Mutations in a minibinder against a Thermus PEGA domain protein

The target is a PEGA domain protein from Thermus: MRTWILALLILVGGVAPAQSAASVGVGIRIPAVVGLRLAEVEGPMVSALELGPGVHTLRLVANTQWELRVEVEGQALLANLSLQAGTHVLSGRGRLTLTLEVPPGSRVRLKVALAGIS

The starting binder is: SSITLSFDPENDDKGFVKELEKDMKEILELLEELAKKDKIEKIKKVFEEIRKIIEKNALKLVEETEADDGDDINIEILKYILKMLFEIIKALA

Computed backbone of the complex, before any changes:
Amino acid sequence: MRTWILALLILVGGVAPAQSAASVGVGIRIPAVVGLRLAEVEGPMVSALELGPGVHTLRLVANTQWELRVEVEGQALLANLSLQAGTHVLSGRGRLTLTLEVPPGSRVRLKVALAGIS
Amino acid sequence: SSITLSFDPENDDKGFVKELEKDMKEILELLEELAKKDKIEKIKKVFEEIRKIIEKNALKLVEETEADDGDDINIEILKYILKMLFEIIKALA
């Protein structure tokens, strides 16, 4: 894992010759973001969803590392992985599409957050 | 003068720095011309406005980028930022 900073130099020209160049620090940083949405729903990405019975296609959008907290009441199937009642944490990086199946009588709460920022 | 253009620092261990090197050199030349014309405050304003645009629209930009990996997404957003910078700075020169 490497860190780098692009450095561009601007000399203060057109003043007196042979003067020391002034340094002007400017920068653009791409912020770390994460969001969650159902594929069939138009609208803004959210950080949390609550889902009842059905088959849902989840779209997770991120430009960095994330954690997805999955709180299951009853049972659920996430990307063909059987989840019992309780809290499950998944982690990843970048974009991901997942299928979530919630049987009748079950409910799932999802919450996504950035990870690895420490 | 020096200008620092930072990405997400943990994602720049690939060769994309070389890919963008020509664009960055062109932007530097335009910034140097603006600095010769005593337009350093305009340069600062341009960068502040672009930063605001990126912060306000970051999630939408990430959603609209077709790459899947976070490093590739950030590279595409940086290309978009450099295009925006080039157009604005060229118009000021």

All structures and binding changes described here are computed, and none has been confirmed by measurement.

1. Carrying S2G+P9L+L78T, the binder is predicted to bind about as well as its parent, the starting design, which is retained. In the binder's strand, G2 keeps a backbone hydrogen bond to target V24 but loses the packing against target L9. The binder shifts, and its new loop leucine meets target I30 as its N74 leaves that residue, perhaps an even trade.

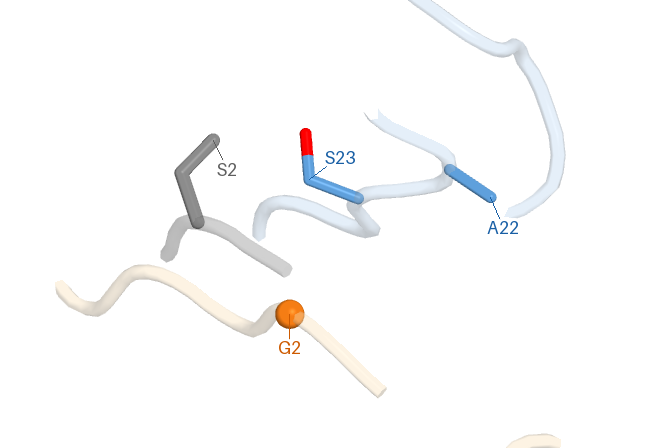
S2G near target A22 and S23, with the old binder overlaid on the new pose, the old side chain gray, the new orange and the target's residues blue. Throughout, dashed lines are the polar contacts of just the one model drawn; a bond that most other predictions lack is treated as absent in the text.

2. If S1Q+E10D+F47V is made, the binder is expected to bind worse. The smaller V47, in helix 2, still touches target V26 and I28 but no longer G27. Although D10 reaches target R2, the binder moves and its strand loses its backbone bonds to target V24, V26 and I28. Removing the aromatic ring may be responsible.

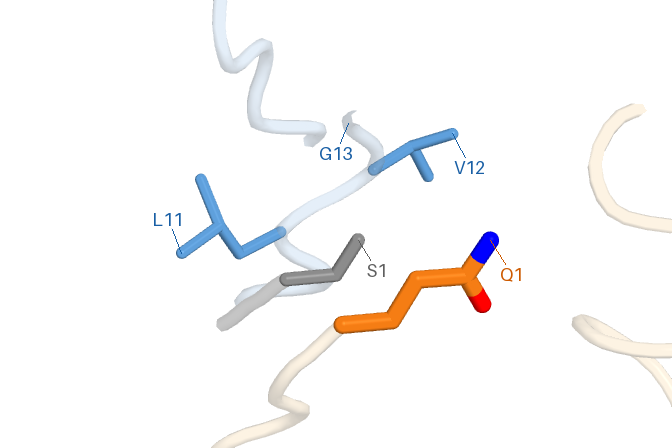
S1Q beside target L11, V12 and G13, with the old binder overlaid on the new pose.

3. Taken alone, R51S is predicted to bind more tightly, and it becomes the parent. The arginine in helix 2 has no stable partner, whereas serine grazes target G27, I28 and R29. Binder F47, E55 and D71 gain contacts with target L8, P31 and W4, respectively, although the strand's backbone bonds are lost. Removing a long, positive side chain near target R29 plausibly lets the helix settle better.

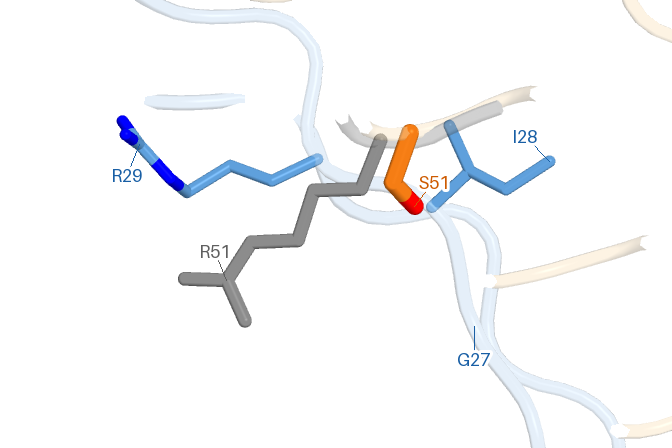
R51S beside target G27, I28 and R29.

4. N11K+F16Y+A58L greatly weakens predicted binding. In the parent, N11 and F16 lie against target W4, and A58 against target P31. The mutant cannot be placed reliably, so crowding at either site is only a guess.

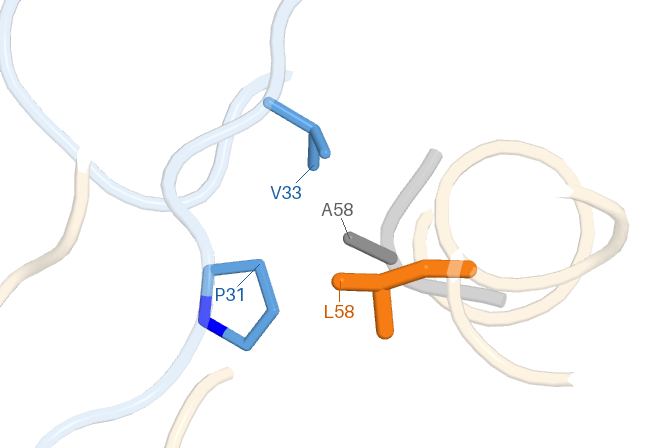
A58L near target P31 and V33.

5. Carrying V62A+T65S+L78M, the binder forms a stronger modelled interaction, and all three mutations go forward. Binder A62 gives up valine's packing against target V33, V61, A62 and N63, yet both it and S65 keep their backbone bonds to target R95. In helix 3, M78 holds target L6 as leucine did and also reaches I30. A flexible methionine may bridge these hydrophobic residues better, though its contribution is not isolated.

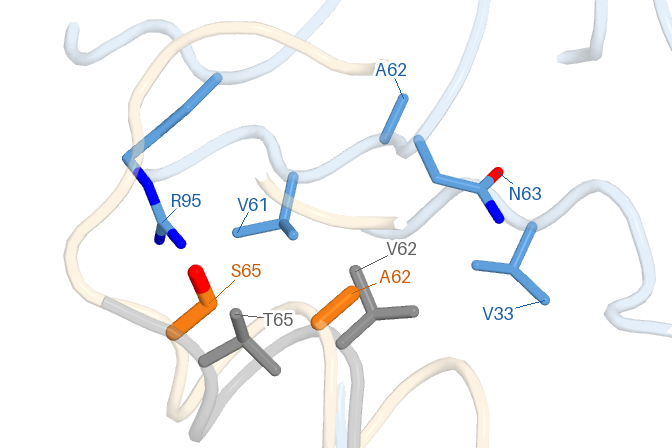
V62A+T65S with target V33, V61, A62, N63 and R95.

6. With E10L+L59F+D69E+I73E, the binder is expected to bind far worse. F59 adds target V61 to leucine's contacts and L10 finds target I30 and A32, but E69 loses aspartate's salt bridge to target R93, and E73 only skims target N63. The binder shifts, parting its A58 from target P31 and breaking the backbone bond between its D68 and target R95. The new packing apparently cannot repay these losses.

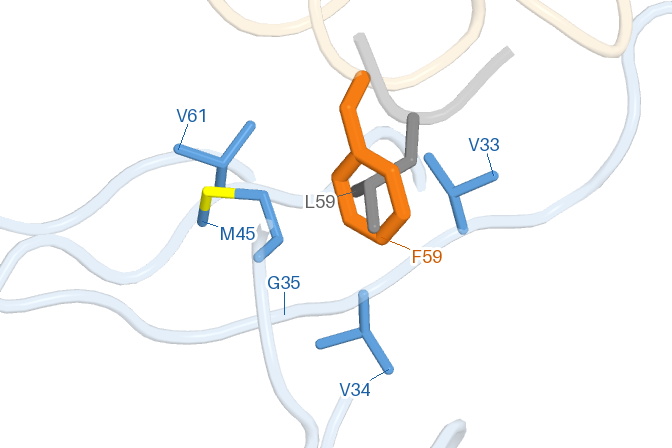
L59F among target V33, V34, G35, M45 and V61.

7. On its own, D8E is predicted to bind about as tightly as the parent and is not kept. Unlike aspartate, E8 rests against target I5 and bonds to its backbone, while binder S2 and T4 pair with the backbone of target L11 and L9. The contacts do not explain why this new strand pairing brings no clear gain.

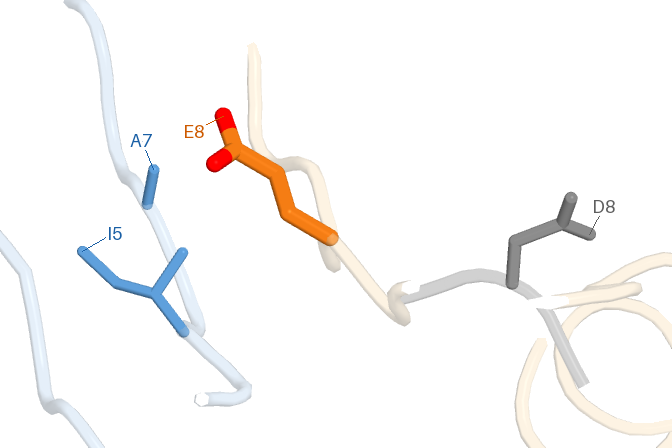
D8E near target I5 and A7, with the old binder overlaid on the new pose.

8. D8E+N11E+K44I+G70P improves predicted binding and becomes the parent. The same strand pairing appears, E11 stays off the interface, and I44 touches target V24 as lysine did. At the start of helix 3, where glycine made only glancing contact, P70 nestles against target N63, R93 and G94, although binder D71 loses its salt bridge to R93. Since D8E alone is neutral, the gain probably needs another mutation, perhaps the proline, which could both fill space and stiffen the backbone.

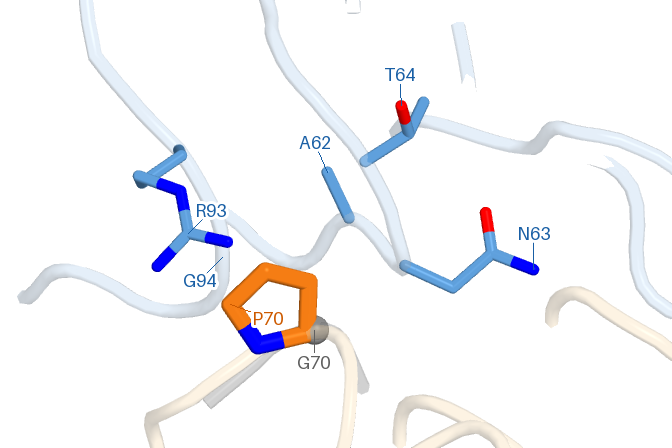
G70P with target A62, N63, T64, R93 and G94.

9. Carrying F7Y+I43R+L59I, the binder has a much weaker computed interaction, with no trustworthy placement. The parent's F7 contacts target W4, its I43 lies near target L8, and its L59 sits among target V33, V34, G35 and M45. An added hydroxyl, a charge or altered branching could each disturb these largely nonpolar sites.

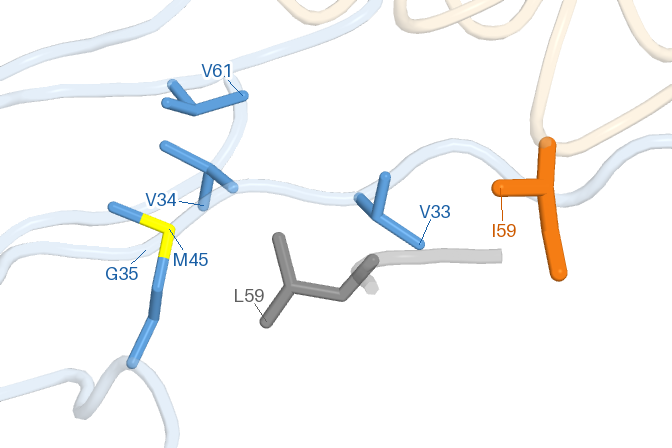
L59I overlaid on the parent's pose, with target V33, V34, G35, M45 and V61.

10. If F47W+A62R+I73T+M78W is made, predicted binding is far worse. The parent's F47 fits among target L6, L8, V26, G27 and I28, and its M78 against target I5, L6 and I30. Tryptophan may be too bulky for these spaces, but the mutant's position is too uncertain to show this.

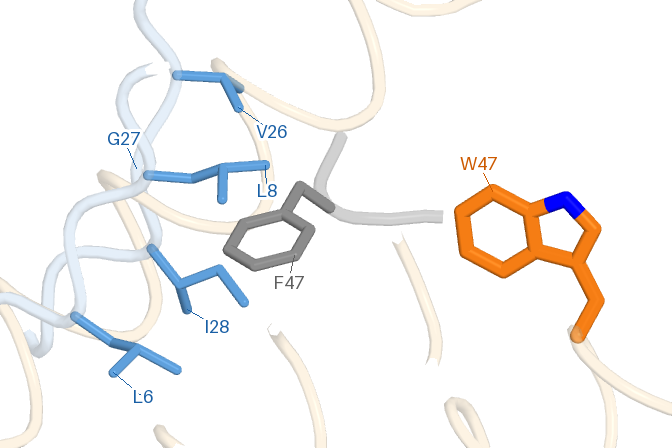
F47W overlaid on the parent's pose, with target L6, L8, V26, G27 and I28.

11. The S6H+E66D+I75F+I77Y mutant is predicted to bind much less tightly. H6 retains the backbone bond to target A7, F75 stays on target W4, and Y77 keeps target I30 while adding N63. Elsewhere, binder E55 loses its salt bridge to target R29, and binder D71 leaves target W4. Larger rings on helix 3 may strain the fit, though the contacts hardly account for so large a drop.

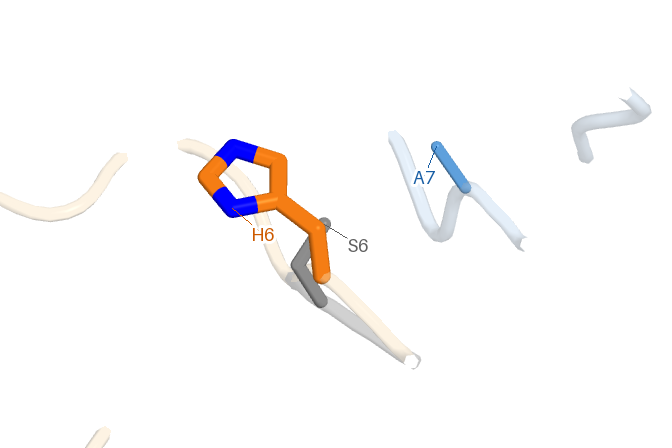
S6H beside target A7.

12. L5F+F7L+P70A weakens modelled binding. Binder position 5 trades target L6 for I10, position 7 leaves target W4 for L6 and L8, and A70 lacks proline's packing against target G94. The strand also loses its backbone bonds to target I5 and A7, suggesting that its side chains help keep the pairing aligned.

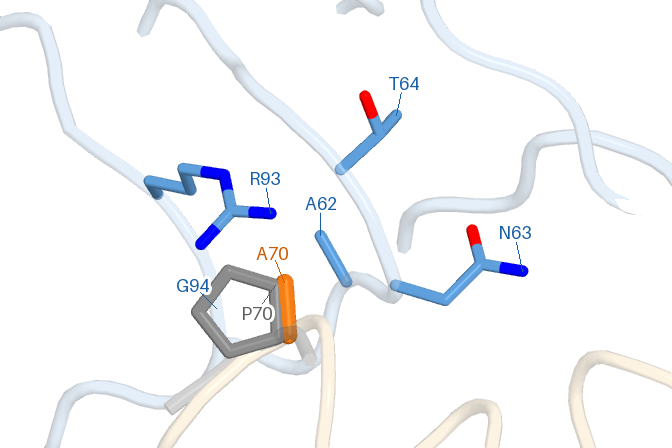
P70A with target A62, N63, T64, R93 and G94.

13. Carrying F47W+I50K+D68E+I81V, the binder is predicted to interact far more weakly, and no dependable complex emerges. The parent's F47, I50 and I81 gather around target I28, while its D68 grips target R95 through a salt bridge and a backbone bond. Extra bulk or charge in that hydrophobic cluster seems unfavorable, and the longer acid may also fit poorly.

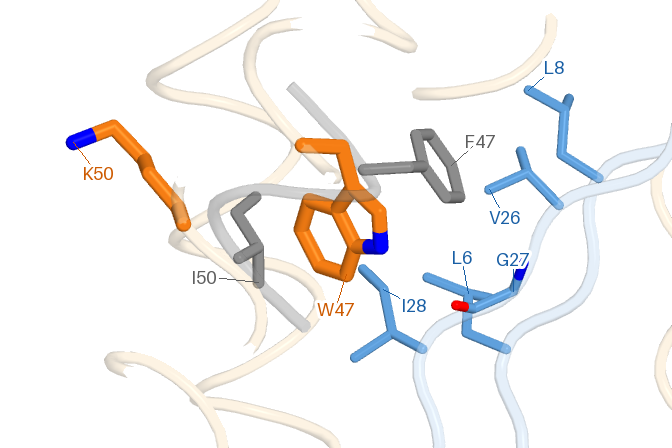
F47W+I50K overlaid on the parent's pose, with target L6, L8, V26, G27 and I28.

14. With F47D+L59K+E66A, the binder is expected to bind far worse. D47 gives up packing against target L6, L8 and I28, and K59 keeps only target V33 of leucine's packing partners. They hydrogen-bond to the target backbone at G27 and M45, respectively, but the binder shifts and its S2 and T4 come unpaired. Those new bonds probably cannot offset placing charges against hydrophobic surfaces.

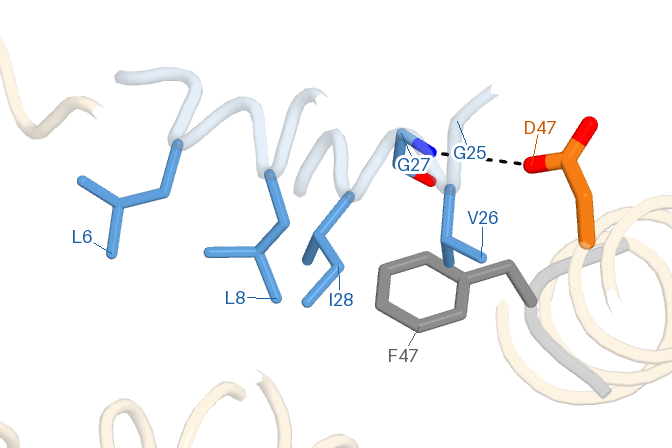
F47D among target L6, L8, G25, V26, G27 and I28.

15. The L5Y+F16Y+P70S+N74Y mutant is predicted to bind much less tightly, and its arrangement is uncertain. In the parent, L5 touches target L6 and L8, F16 and N74 touch target W4, and N74 hydrogen-bonds to target N63, which P70 also contacts. Tyrosine is unlikely to reproduce the compact amide's bonds, although any of these mutations could contribute.

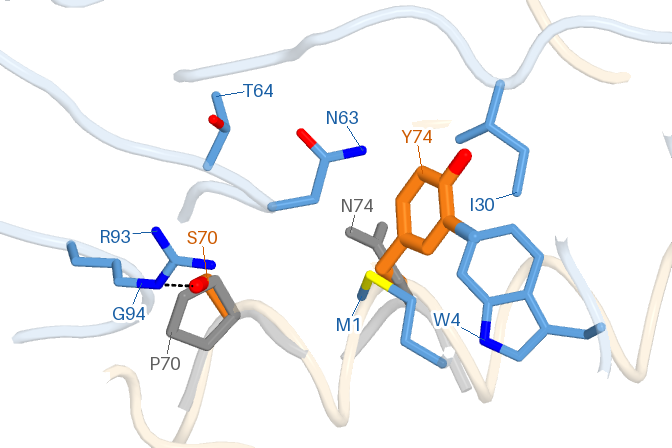
P70S+N74Y with target residues including W4, I30, N63 and R93.

16. M24F+S51D+A62Y+P70Q sharply weakens predicted binding. In helix 1, position 24 switches from target L6 to I5. D51 loses serine's packing against target I28, and Q70 keeps target N63 but releases R93 and G94. Although Y62 gains target I30 and N63, the binder's strand loses contacts with target I5, L6 and I10, so the damage seems spread across the interface.

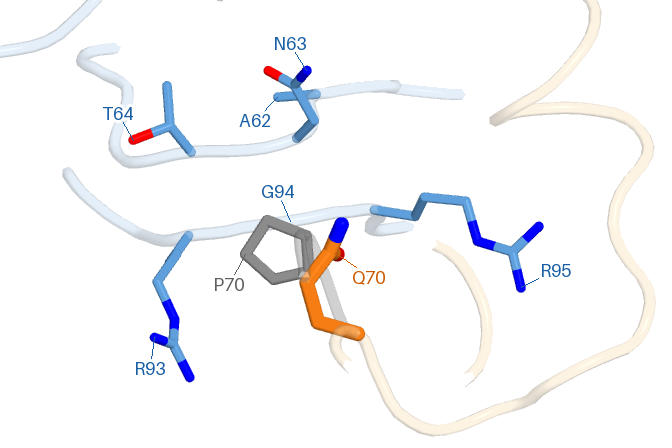
P70Q with target A62, N63, T64, R93, G94 and R95.

The best design is mutant 8, which carries D8E+N11E+K44I+R51S+V62A+T65S+G70P+L78M and is predicted to bind far better than the start, with a confidently modelled interface: SSITLSFEPEEDDKGFVKELEKDMKEILELLEELAKKDKIEKIIKVFEEISKIIEKNALKLAEESEADDPDDINIEIMKYILKMLFEIIKALA

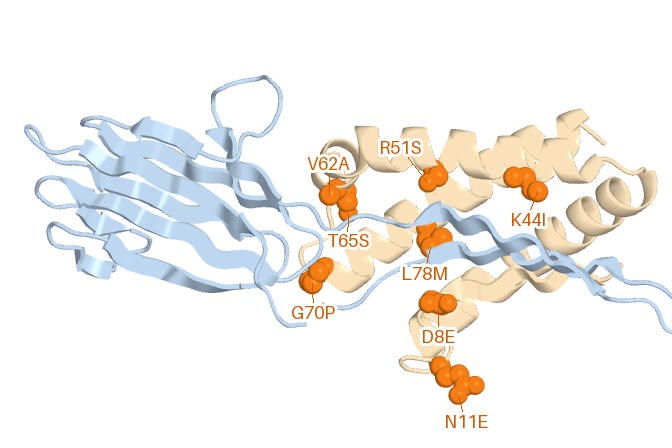
The final complex, with the target pale blue, the binder pale orange and side chains that differ from the start as orange spheres.

The predictions favor a binder strand that pairs with the target backbone from I5 to L11, backed by closely fitted hydrophobic side chains. These include binder F47 between target L6, L8, V26 and I28, binder L59 against target V33 and M45, binder F7 and F16 on target W4, and binder M78 spanning target L6 and I30. On the polar side, the favored design has acids at binder 55, 63, 68 and 69 facing target R29, R37, R95 and R93, respectively, with binder P70 and N74 against target N63.

Small, neutral serine at binder 51 is the only improvement traced to a single mutation; the other preferences are inferred from contacts and combined changes. With that caution, the predictions argue against resizing binder F47, putting charges into the hydrophobic patches, or adding larger aromatic rings along the contact face of helix 3.